Successive Replacements in a Minibinder Against RlpA

The target was the probable endolytic peptidoglycan transglycosylase RlpA from Chitinophaga.

Target sequence: MLTGKAGREHTGDEVTVVVPEKKKETGARGVASYYADKFNGRLTANGEVFSNSKMTAAHNTLPLGTYVKVTNLRNGHSVIVRITDRLHRENTRIIDLTKAAARKLGFLTRGLTRVRVETI

Starting binder sequence: PPYYPPKYEPLDPDQIEKYVKLYKMYKAMLKAGVSEDDPDILDMKEILEDLMKNNPKMFKVMMKKAKKEMQ

A model of the two together, with the target as the first chain:
Amino acid sequence: MLTGKAGREHTGDEVTVVVPEKKKETGARGVASYYADKFNGRLTANGEVFSNSKMTAAHNTLPLGTYVKVTNLRNGHSVIVRITDRLHRENTRIIDLTKAAARKLGFLTRGLTRVRVETI
Amino acid sequence: PPYYPPKYEPLDPDQIEKYVKLYKMYKAMLKAGVSEDDPDILDMKEILEDLMKNNPKMFKVMMKKAKKEMQ
């Protein structure tokens, strides 16, 4: 009789600190960039004319027309943008913003930042 | 698709340039003595690691270009 005991289930009256686990985060995280000016005047996936002066963005899975809050994780700044476009599927960034949005988020010069994207 | 050139360009030069700039800044800050625990350093490191993991072809091209420019 060697092998042991197999305690299968440990139920108890123990009071554990129930850390409400991490649940799912309410927004997805990823890397953000912004459009080059060469895209000004082109049609986006939803048929609008693109402009780097608007508060819009590309995202691959959210429905076109969705509003999102984008938070720059480096500095805590946030903006609201409307999803109007798609990224090329080989791009791994979560979102590409207009320059106007990137400026308000405070990453225009750096060009790239980590963000959280939450639907509103 | 409205925003893509006719032939897919998985190695978008505008994006490569942004990553090269980020990498050069990352290395310059470390050379200047900024701590590896500095929040900006950690943020840039995560962005570069994300590229390496998820688009290694672009990462390789970016690194080659950055190293050449830093000579």

Every structure and every effect reported here comes from a computed prediction, not from a measurement.

1. The first step made the replacements Q15A/L22F in the binder's first helix. Gln15 had hydrogen-bonded to target Ser33 and rested against target Arg93, while Leu22 lay on target Arg110. The variant was predicted to bind more tightly and became the baseline. In a shifted pose, Ala15 only grazed Arg93, but Phe22 covered both Arg110 and Leu112 of the target, and binder Met25 also reached Arg110. Broader nonpolar contact may have outweighed the lost hydrogen bond, although neither replacement was tested alone.

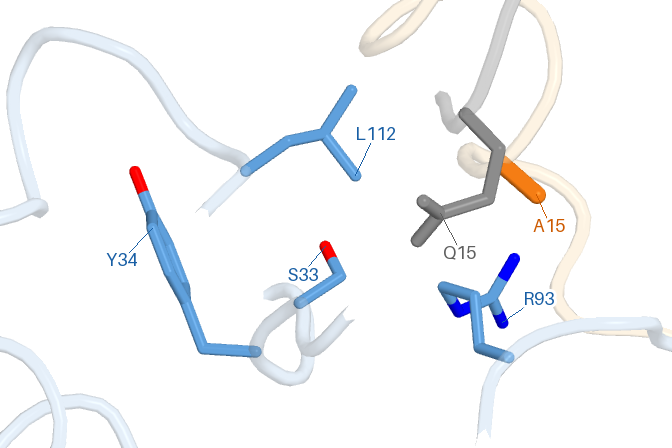
Q15A near target Ser33, Tyr34, Arg93 and Leu112, with the old side chain gray, the new one orange and target residues blue. Each close-up shows one of several predicted models, with close polar atoms joined by dashes; the discussion ignores those that don't recur across predictions.

2. Next came K21N/D40Y/D43Y. Binder Lys21 had only brushed target Thr109, whereas Asp40 and Asp43, in the second helix, formed salt bridges with target Arg110, and Asp43 with target Arg114 too. The combination was expected to reduce affinity greatly, and no reliable binding arrangement emerged. Trading two carboxylates for bulky neutral rings probably removed the charge complementarity that suited this arginine-rich patch.

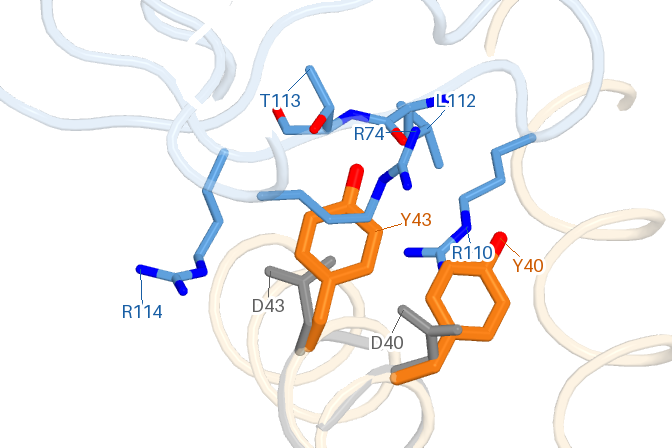
D43Y and D40Y, laid onto the earlier pose, near target Arg74, Arg110, Leu112, Thr113 and Arg114.

3. In P1G/P10Y/A15D, binder Pro1 had no steady contact to lose, Pro10 had lain against target His88, and Ala15 had grazed target Arg93. This step was computed to be favorable, and all three replacements entered the baseline. Gly1 remained free, Tyr10 settled against target Glu90, and Asp15 formed a salt bridge with Arg93. As the pose adjusted, binder Asp12 paired with target Lys38 and binder Lys18 gained a hydrogen bond to target Ser33. The new charge pairs offered a plausible explanation.

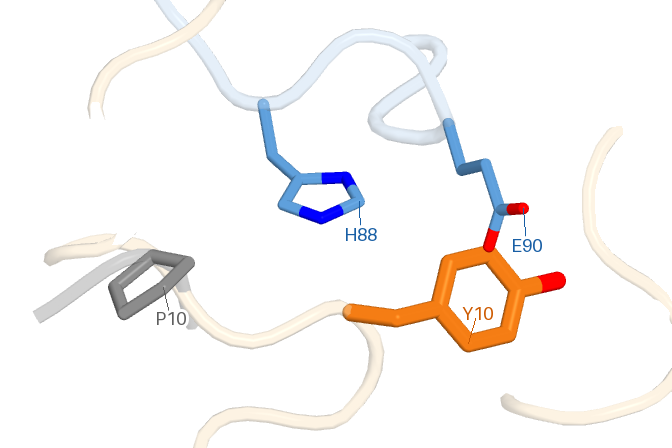
P10Y near target His88 and Glu90, with the old binder laid onto the new pose.

4. K18H/D50M changed one residue in each helix. Binder Lys18 had hydrogen-bonded to target Ser33 and the backbone of target Tyr34, while lying against Tyr34 and Gly111; binder Asp50 rested on target Val31. Much weaker binding was predicted. His18 kept only the packing on Tyr34, and Met50 spread across target Gly30, Val31 and Arg114. Histidine, shorter than lysine and usually uncharged, probably could not reach the same hydrogen-bond acceptors.

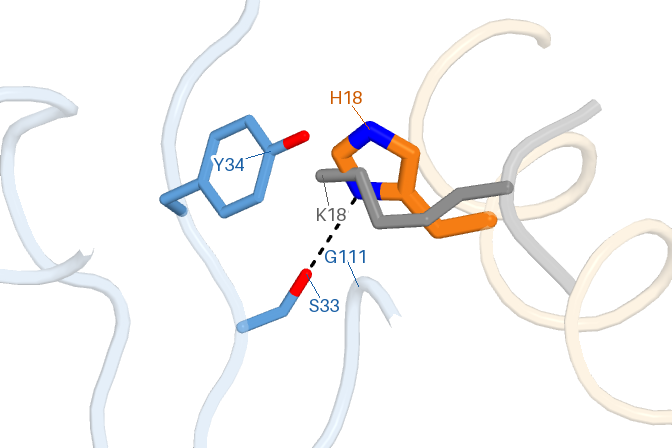
K18H beside target Ser33, Tyr34 and Gly111.

5. The replacements K18E/M25K/D50N involved the same two binder residues, along with Met25, which lay on target Arg110. They were computed to be strongly unfavorable, and the complex could not be modelled with confidence. Glutamate cannot donate hydrogen bonds as lysine does, and Lys25 would have brought a positive charge toward Arg110. Either could have contributed.

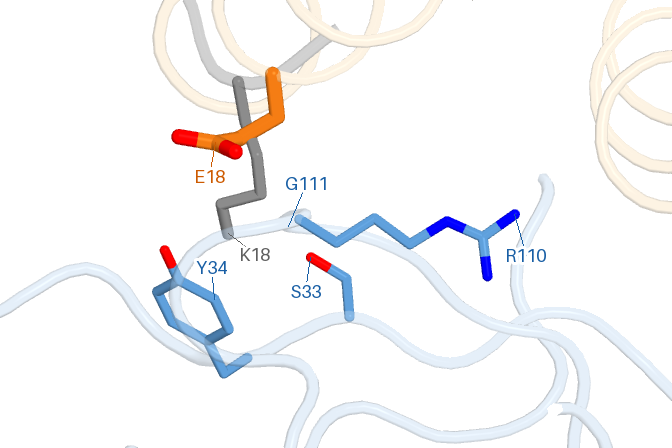
K18E with target Ser33, Tyr34, Arg110 and Gly111.

6. Y8H/Y19W exchanged two binder tyrosines. Tyr8 had rested on target Phe39 and His88, with a backbone hydrogen bond to the latter; Tyr19 hydrogen-bonded to target Arg93 and lay on target Leu112. The pair was expected to reduce affinity. The binder shifted, leaving His8 in faint contact with target Glu90, while Trp19 kept Leu112 but lost the hydrogen bond, consistent with its lack of a hydroxyl. The salt bridge from binder Asp12 to target Lys38 also disappeared.

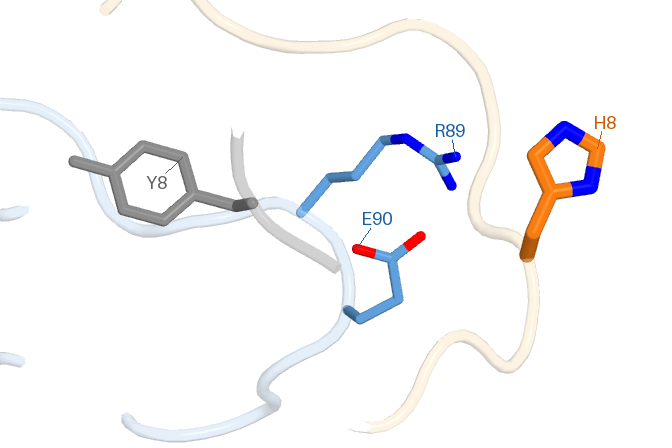
Y8H near target Arg89 and Glu90, with the old binder laid onto the new pose.

7. D15W/F22W placed tryptophans where binder Asp15 had paired with target Arg93 and binder Phe22 had covered target Arg110 and Leu112. This variant was predicted to bind far more weakly and had no dependable pose. It necessarily gave up the salt bridge, and the two large rings may have crowded the first helix away from the target.

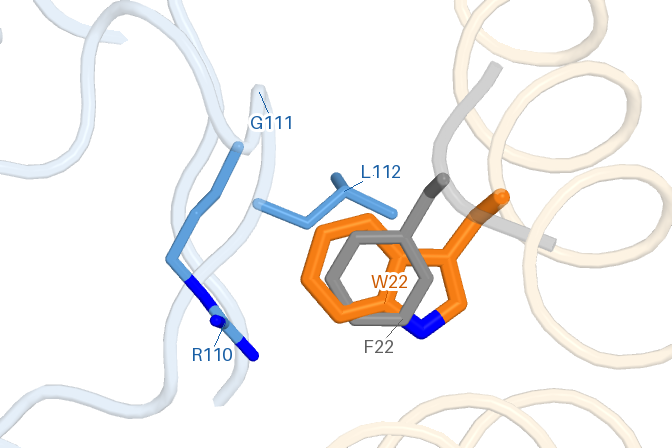
F22W near target Arg110, Gly111 and Leu112.

8. Before M25F/D50E/N55D, binder Met25 lay on target Arg110, Asp50 lay on target Val31, and Asn55 skimmed target Glu90 and Thr92. Predicted affinity was essentially unchanged, and the baseline was retained. Phe25 and Glu50 made only light contacts, while Asp55 settled on Thr92 and binder Tyr10 reached target His88. Small gains and losses may have cancelled.

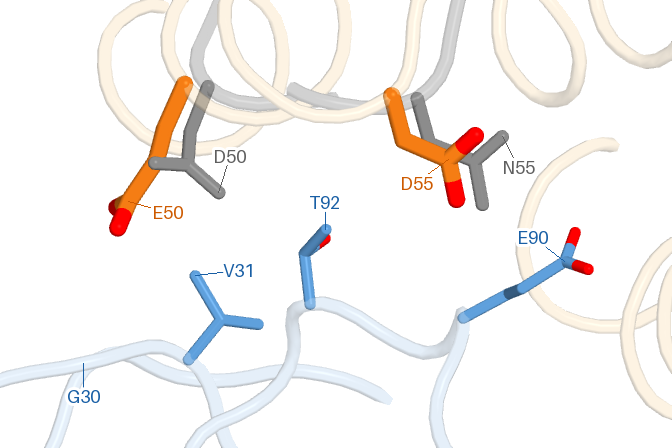
D50E and N55D with target Gly30, Val31, Glu90 and Thr92.

9. D12E/D40Q/D43Q altered three binder aspartates: Asp12 had formed a salt bridge with target Lys38, and the other two with target Arg110. A large reduction in affinity was expected. Gln40 still hydrogen-bonded to Arg110 and Gln43 lay on target Arg74, but Glu12 merely brushed target Phe39 and His88. In the shifted pose, binder Asp14 and Asp15 lost their salt bridges too. Neutral amides appeared to be poor substitutes for carboxylates beside the arginines.

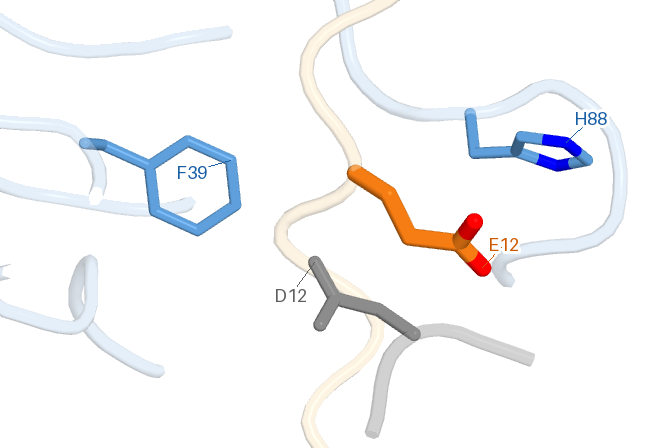
D12E near target Phe39 and His88, with the old binder laid onto the new pose.

10. The next step was D14W/K18L/M44E. Binder Asp14 had touched target Ala36 and paired with target Lys38, Lys18 had hydrogen-bonded to target Ser33 and Tyr34, and Met44 had rested on target Arg110. The result was computed to be highly unfavorable. Trp14 lay on target Tyr34 and Ala36, and Leu18 on target Gly111 and Leu112. Glu44 paired with Arg110, while binder Asp40 switched to target Arg74. Nonpolar packing apparently could not make up for the first helix's lost polar bonds.

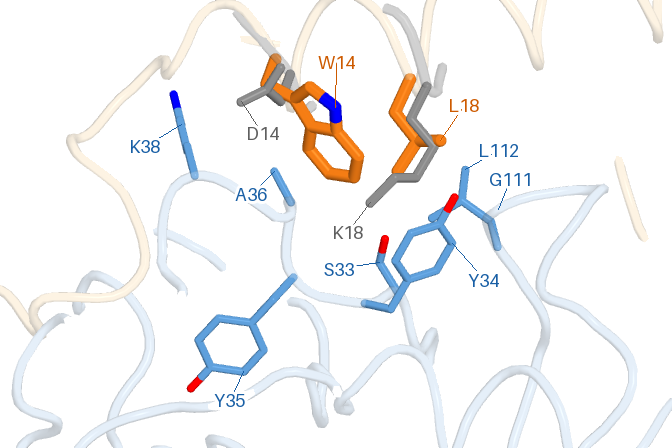
K18L and D14W with target Ser33, Tyr34, Tyr35, Ala36, Lys38, Gly111 and Leu112.

11. Y4K/D12E/K18R replaced binder Tyr4, which lay on target Arg89, together with Asp12, the partner of target Lys38, and the hydrogen-bonding Lys18. The variant was predicted to bind about as tightly as the baseline and was not carried forward. Lys4 made no steady contact, but Glu12 kept the salt bridge, and Arg18 reproduced the bonds to target Ser33 and Tyr34. A long, positively charged donor thus seemed to be what position 18 needed. The tolerance of Glu12 here also pointed toward the glutamines as the problem in step 9.

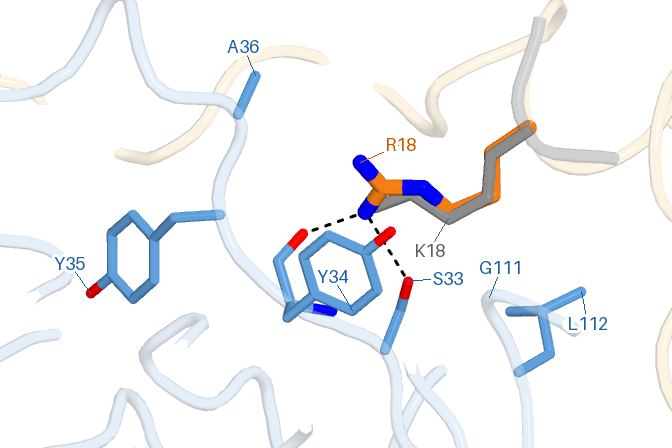
K18R with target Ser33, Tyr34, Tyr35, Ala36, Gly111 and Leu112.

12. In D12N/I47R, binder Asp12 had been paired with target Lys38, and binder Ile47 had sat against target Leu112, Thr113 and Arg114. These replacements were expected to reduce affinity sharply, and no trustworthy complex was obtained. Arg47 would have put a long, charged side chain on a largely nonpolar surface beside Arg114, while Asn12 could form no salt bridge.

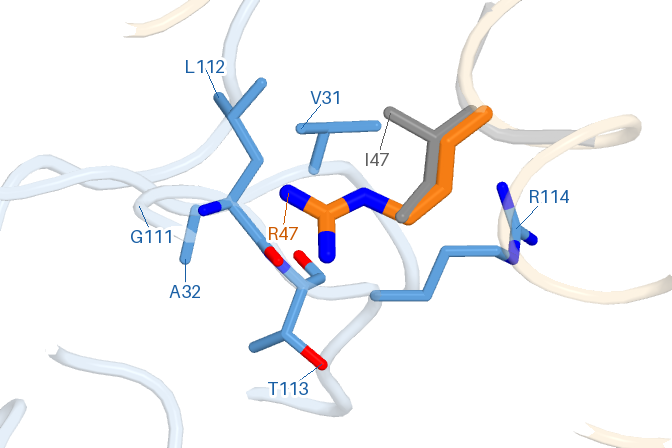
I47R, laid onto the earlier pose, near target Val31, Ala32, Gly111, Leu112, Thr113 and Arg114.

13. K18P/D40E/D43A changed the binder's hydrogen-bond donor to target Ser33 and Tyr34, along with both aspartates paired with target Arg110. Weaker binding was predicted. Pro18 lay on target Leu112 without either hydrogen bond, and Ala43 made no steady contact. Glu40, however, bridged target Arg74 and Arg110, which may have limited the loss despite proline's tendency to distort a helix.

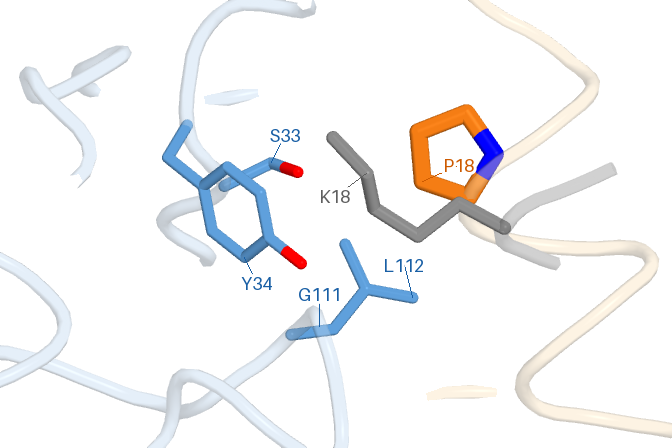
K18P near target Ser33, Tyr34, Gly111 and Leu112.

14. G1L/D43P combined a replacement at the binder's free N terminus with one at Asp43, which had touched target Arg74 and paired with target Arg110. The step was computed to be unfavorable. Leu1 found no steady partner, Pro43 only skimmed target Arg114, and binder Asp40 and Asp50 lost packing contacts. Position 43 was the likelier cause, since proline removed a charge and could have disturbed the second helix.

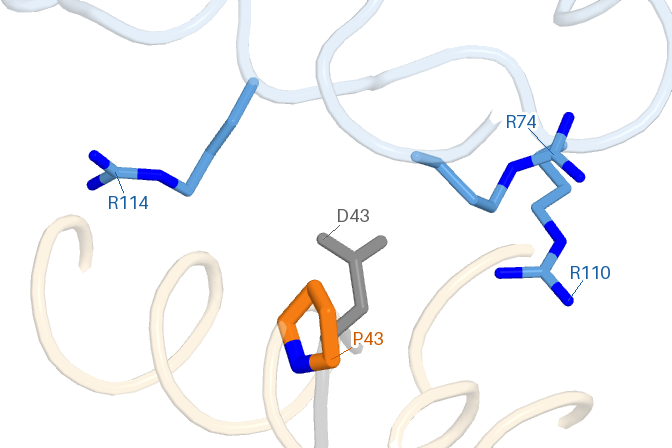
D43P with target Arg74, Arg110 and Arg114.

15. Before K7R/F22Y/I47F, binder Lys7 grazed target Phe39 and Asp85, Phe22 covered target Arg110 and Leu112, and Ile47 lay along target Leu112, Thr113 and Arg114. The variant was predicted to bind much more weakly. Arg7 gained a salt bridge with Asp85, but Tyr22 lost Leu112, and Phe47 touched only target Val31 and Leu112. Binder Asp40, Asp50 and Asn54 also lost packing, suggesting that the larger side chains kept the second helix from seating closely.

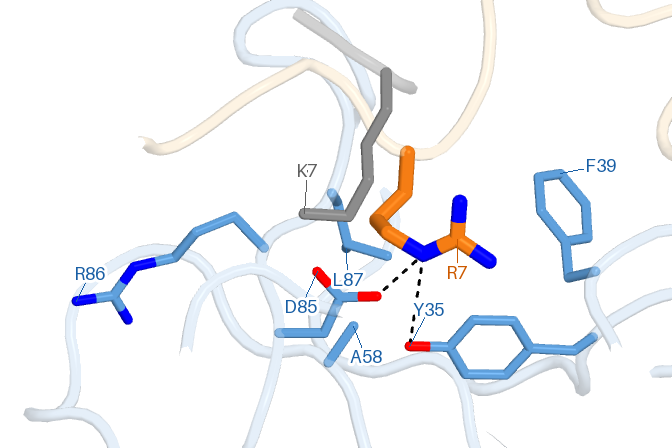
K7R with target Tyr35, Phe39, Ala58, Asp85, Arg86 and Leu87, the old binder laid onto the new pose.

16. K7G/D50E removed the binder side chain that grazed target Phe39 and Asp85 and lengthened the one on target Val31. It was expected to reduce affinity. The pose shifted and Gly7 had no steady contact, yet Glu50 still lay on Val31 and binder Tyr10 gained target His88. The contacts did not explain the outcome.

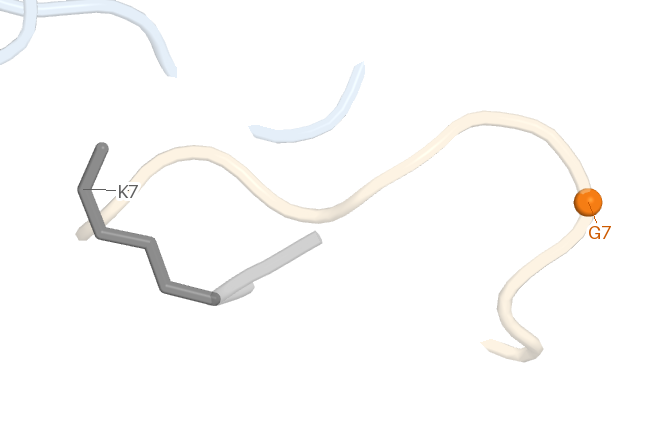
K7G, with the old binder laid onto the new pose and no target residue close enough to be drawn.

17. In Y4G/K7G/I41V, binder Tyr4 had rested on target Arg89, Lys7 had made only its light contacts, and Ile41 had no steady partner on the target. The combination was expected to enhance affinity and became the baseline. Gly7 just brushed Arg89, while Gly4 and Val41 made no steady contact. A more flexible N-terminal loop may have settled more easily, but the contacts offered no clear reason, and K7G had also been part of the unfavorable step 16.

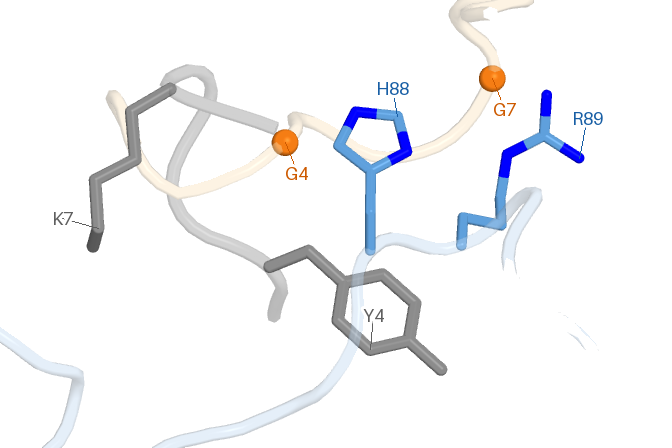
K7G and Y4G near target His88 and Arg89, with the old binder laid onto the new pose.

18. Y3K/D12E/D15Y replaced binder Tyr3, which had no steady contact, and Asp12 and Asp15, the partners of target Lys38 and Arg93, respectively. The variant was predicted to bind more weakly. Lys3 stayed free and Glu12 kept its salt bridge, while Tyr15 lay on Arg93 and hydrogen-bonded to target Asp96. In the shifted pose, binder Lys18 lost its bond to target Ser33, and binder Tyr19 its bond to Arg93. The ring at position 15 probably cost a charge pair and displaced its neighbors.

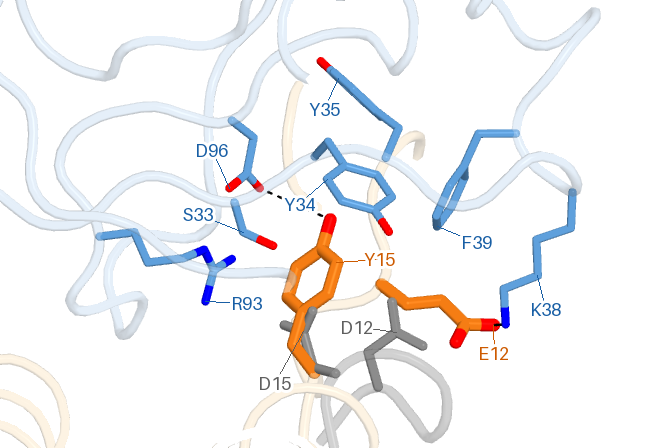
D15Y and D12E with target Ser33, Tyr34, Tyr35, Lys38, Phe39, Arg93 and Asp96.

19. Y3E/P6K/D14G changed the binder's free Tyr3, its Pro6, which skimmed target Arg89, and its Asp14, which touched target Ala36 and paired with target Lys38. The step was computed to be unfavorable. Glu3 made slight contact with target Leu43 and Thr44, Lys6 with target His88, and Gly14 with Lys38. The lost salt bridge and glycine's low helix propensity were plausible causes.

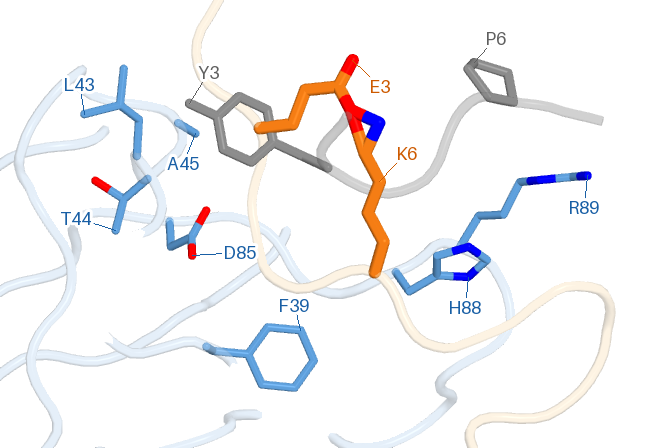
Y3E and P6K with target Phe39, Leu43, Thr44, Ala45, Asp85, His88 and Arg89.

The best design was that of step 17, which differed from the start by P1G/Y4G/K7G/P10Y/Q15D/L22F/I41V. It was predicted to bind far more tightly than the starting binder, with a confidently modelled interface.

Final binder sequence: GPYGPPGYEYLDPDDIEKYVKFYKMYKAMLKAGVSEDDPDVLDMKEILEDLMKNNPKMFKVMMKKAKKEMQ

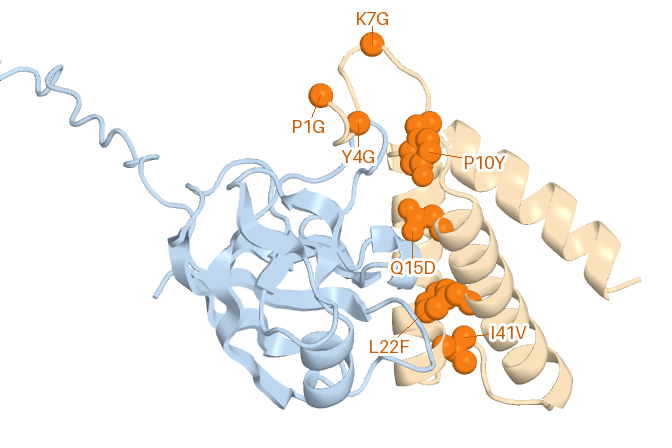
The final complex, with the target pale blue, the binder pale orange and side chains that differ from the start as orange spheres.

The predictions favored a binder that met this positively charged surface with well-placed carboxylates, though the grouped replacements left each residue's share uncertain. In the final design, binder Asp12 and Asp14 paired with target Lys38, Asp15 with target Arg93, Asp40 with target Arg74, Asp43 with target Arg110 and Arg114, and Glu46 with Arg114. Position 18 appeared to need lysine or arginine to donate hydrogen bonds to target Ser33 and the Tyr34 backbone. Between these polar anchors, binder Tyr19, Phe22, Met25, Met44 and Ile47 covered the target strand and loop around Arg110, Leu112 and Arg114, with Tyr19 also bonding to Arg93.

The predictions argued against neutralizing the paired acids, placing large rings at position 15, enlarging Phe22 or Ile47, and introducing proline or glycine at contact positions in the helices. They tolerated glycines in the N-terminal loop and favored keeping the charge pairs and close helix packing over adding new contacts at their expense.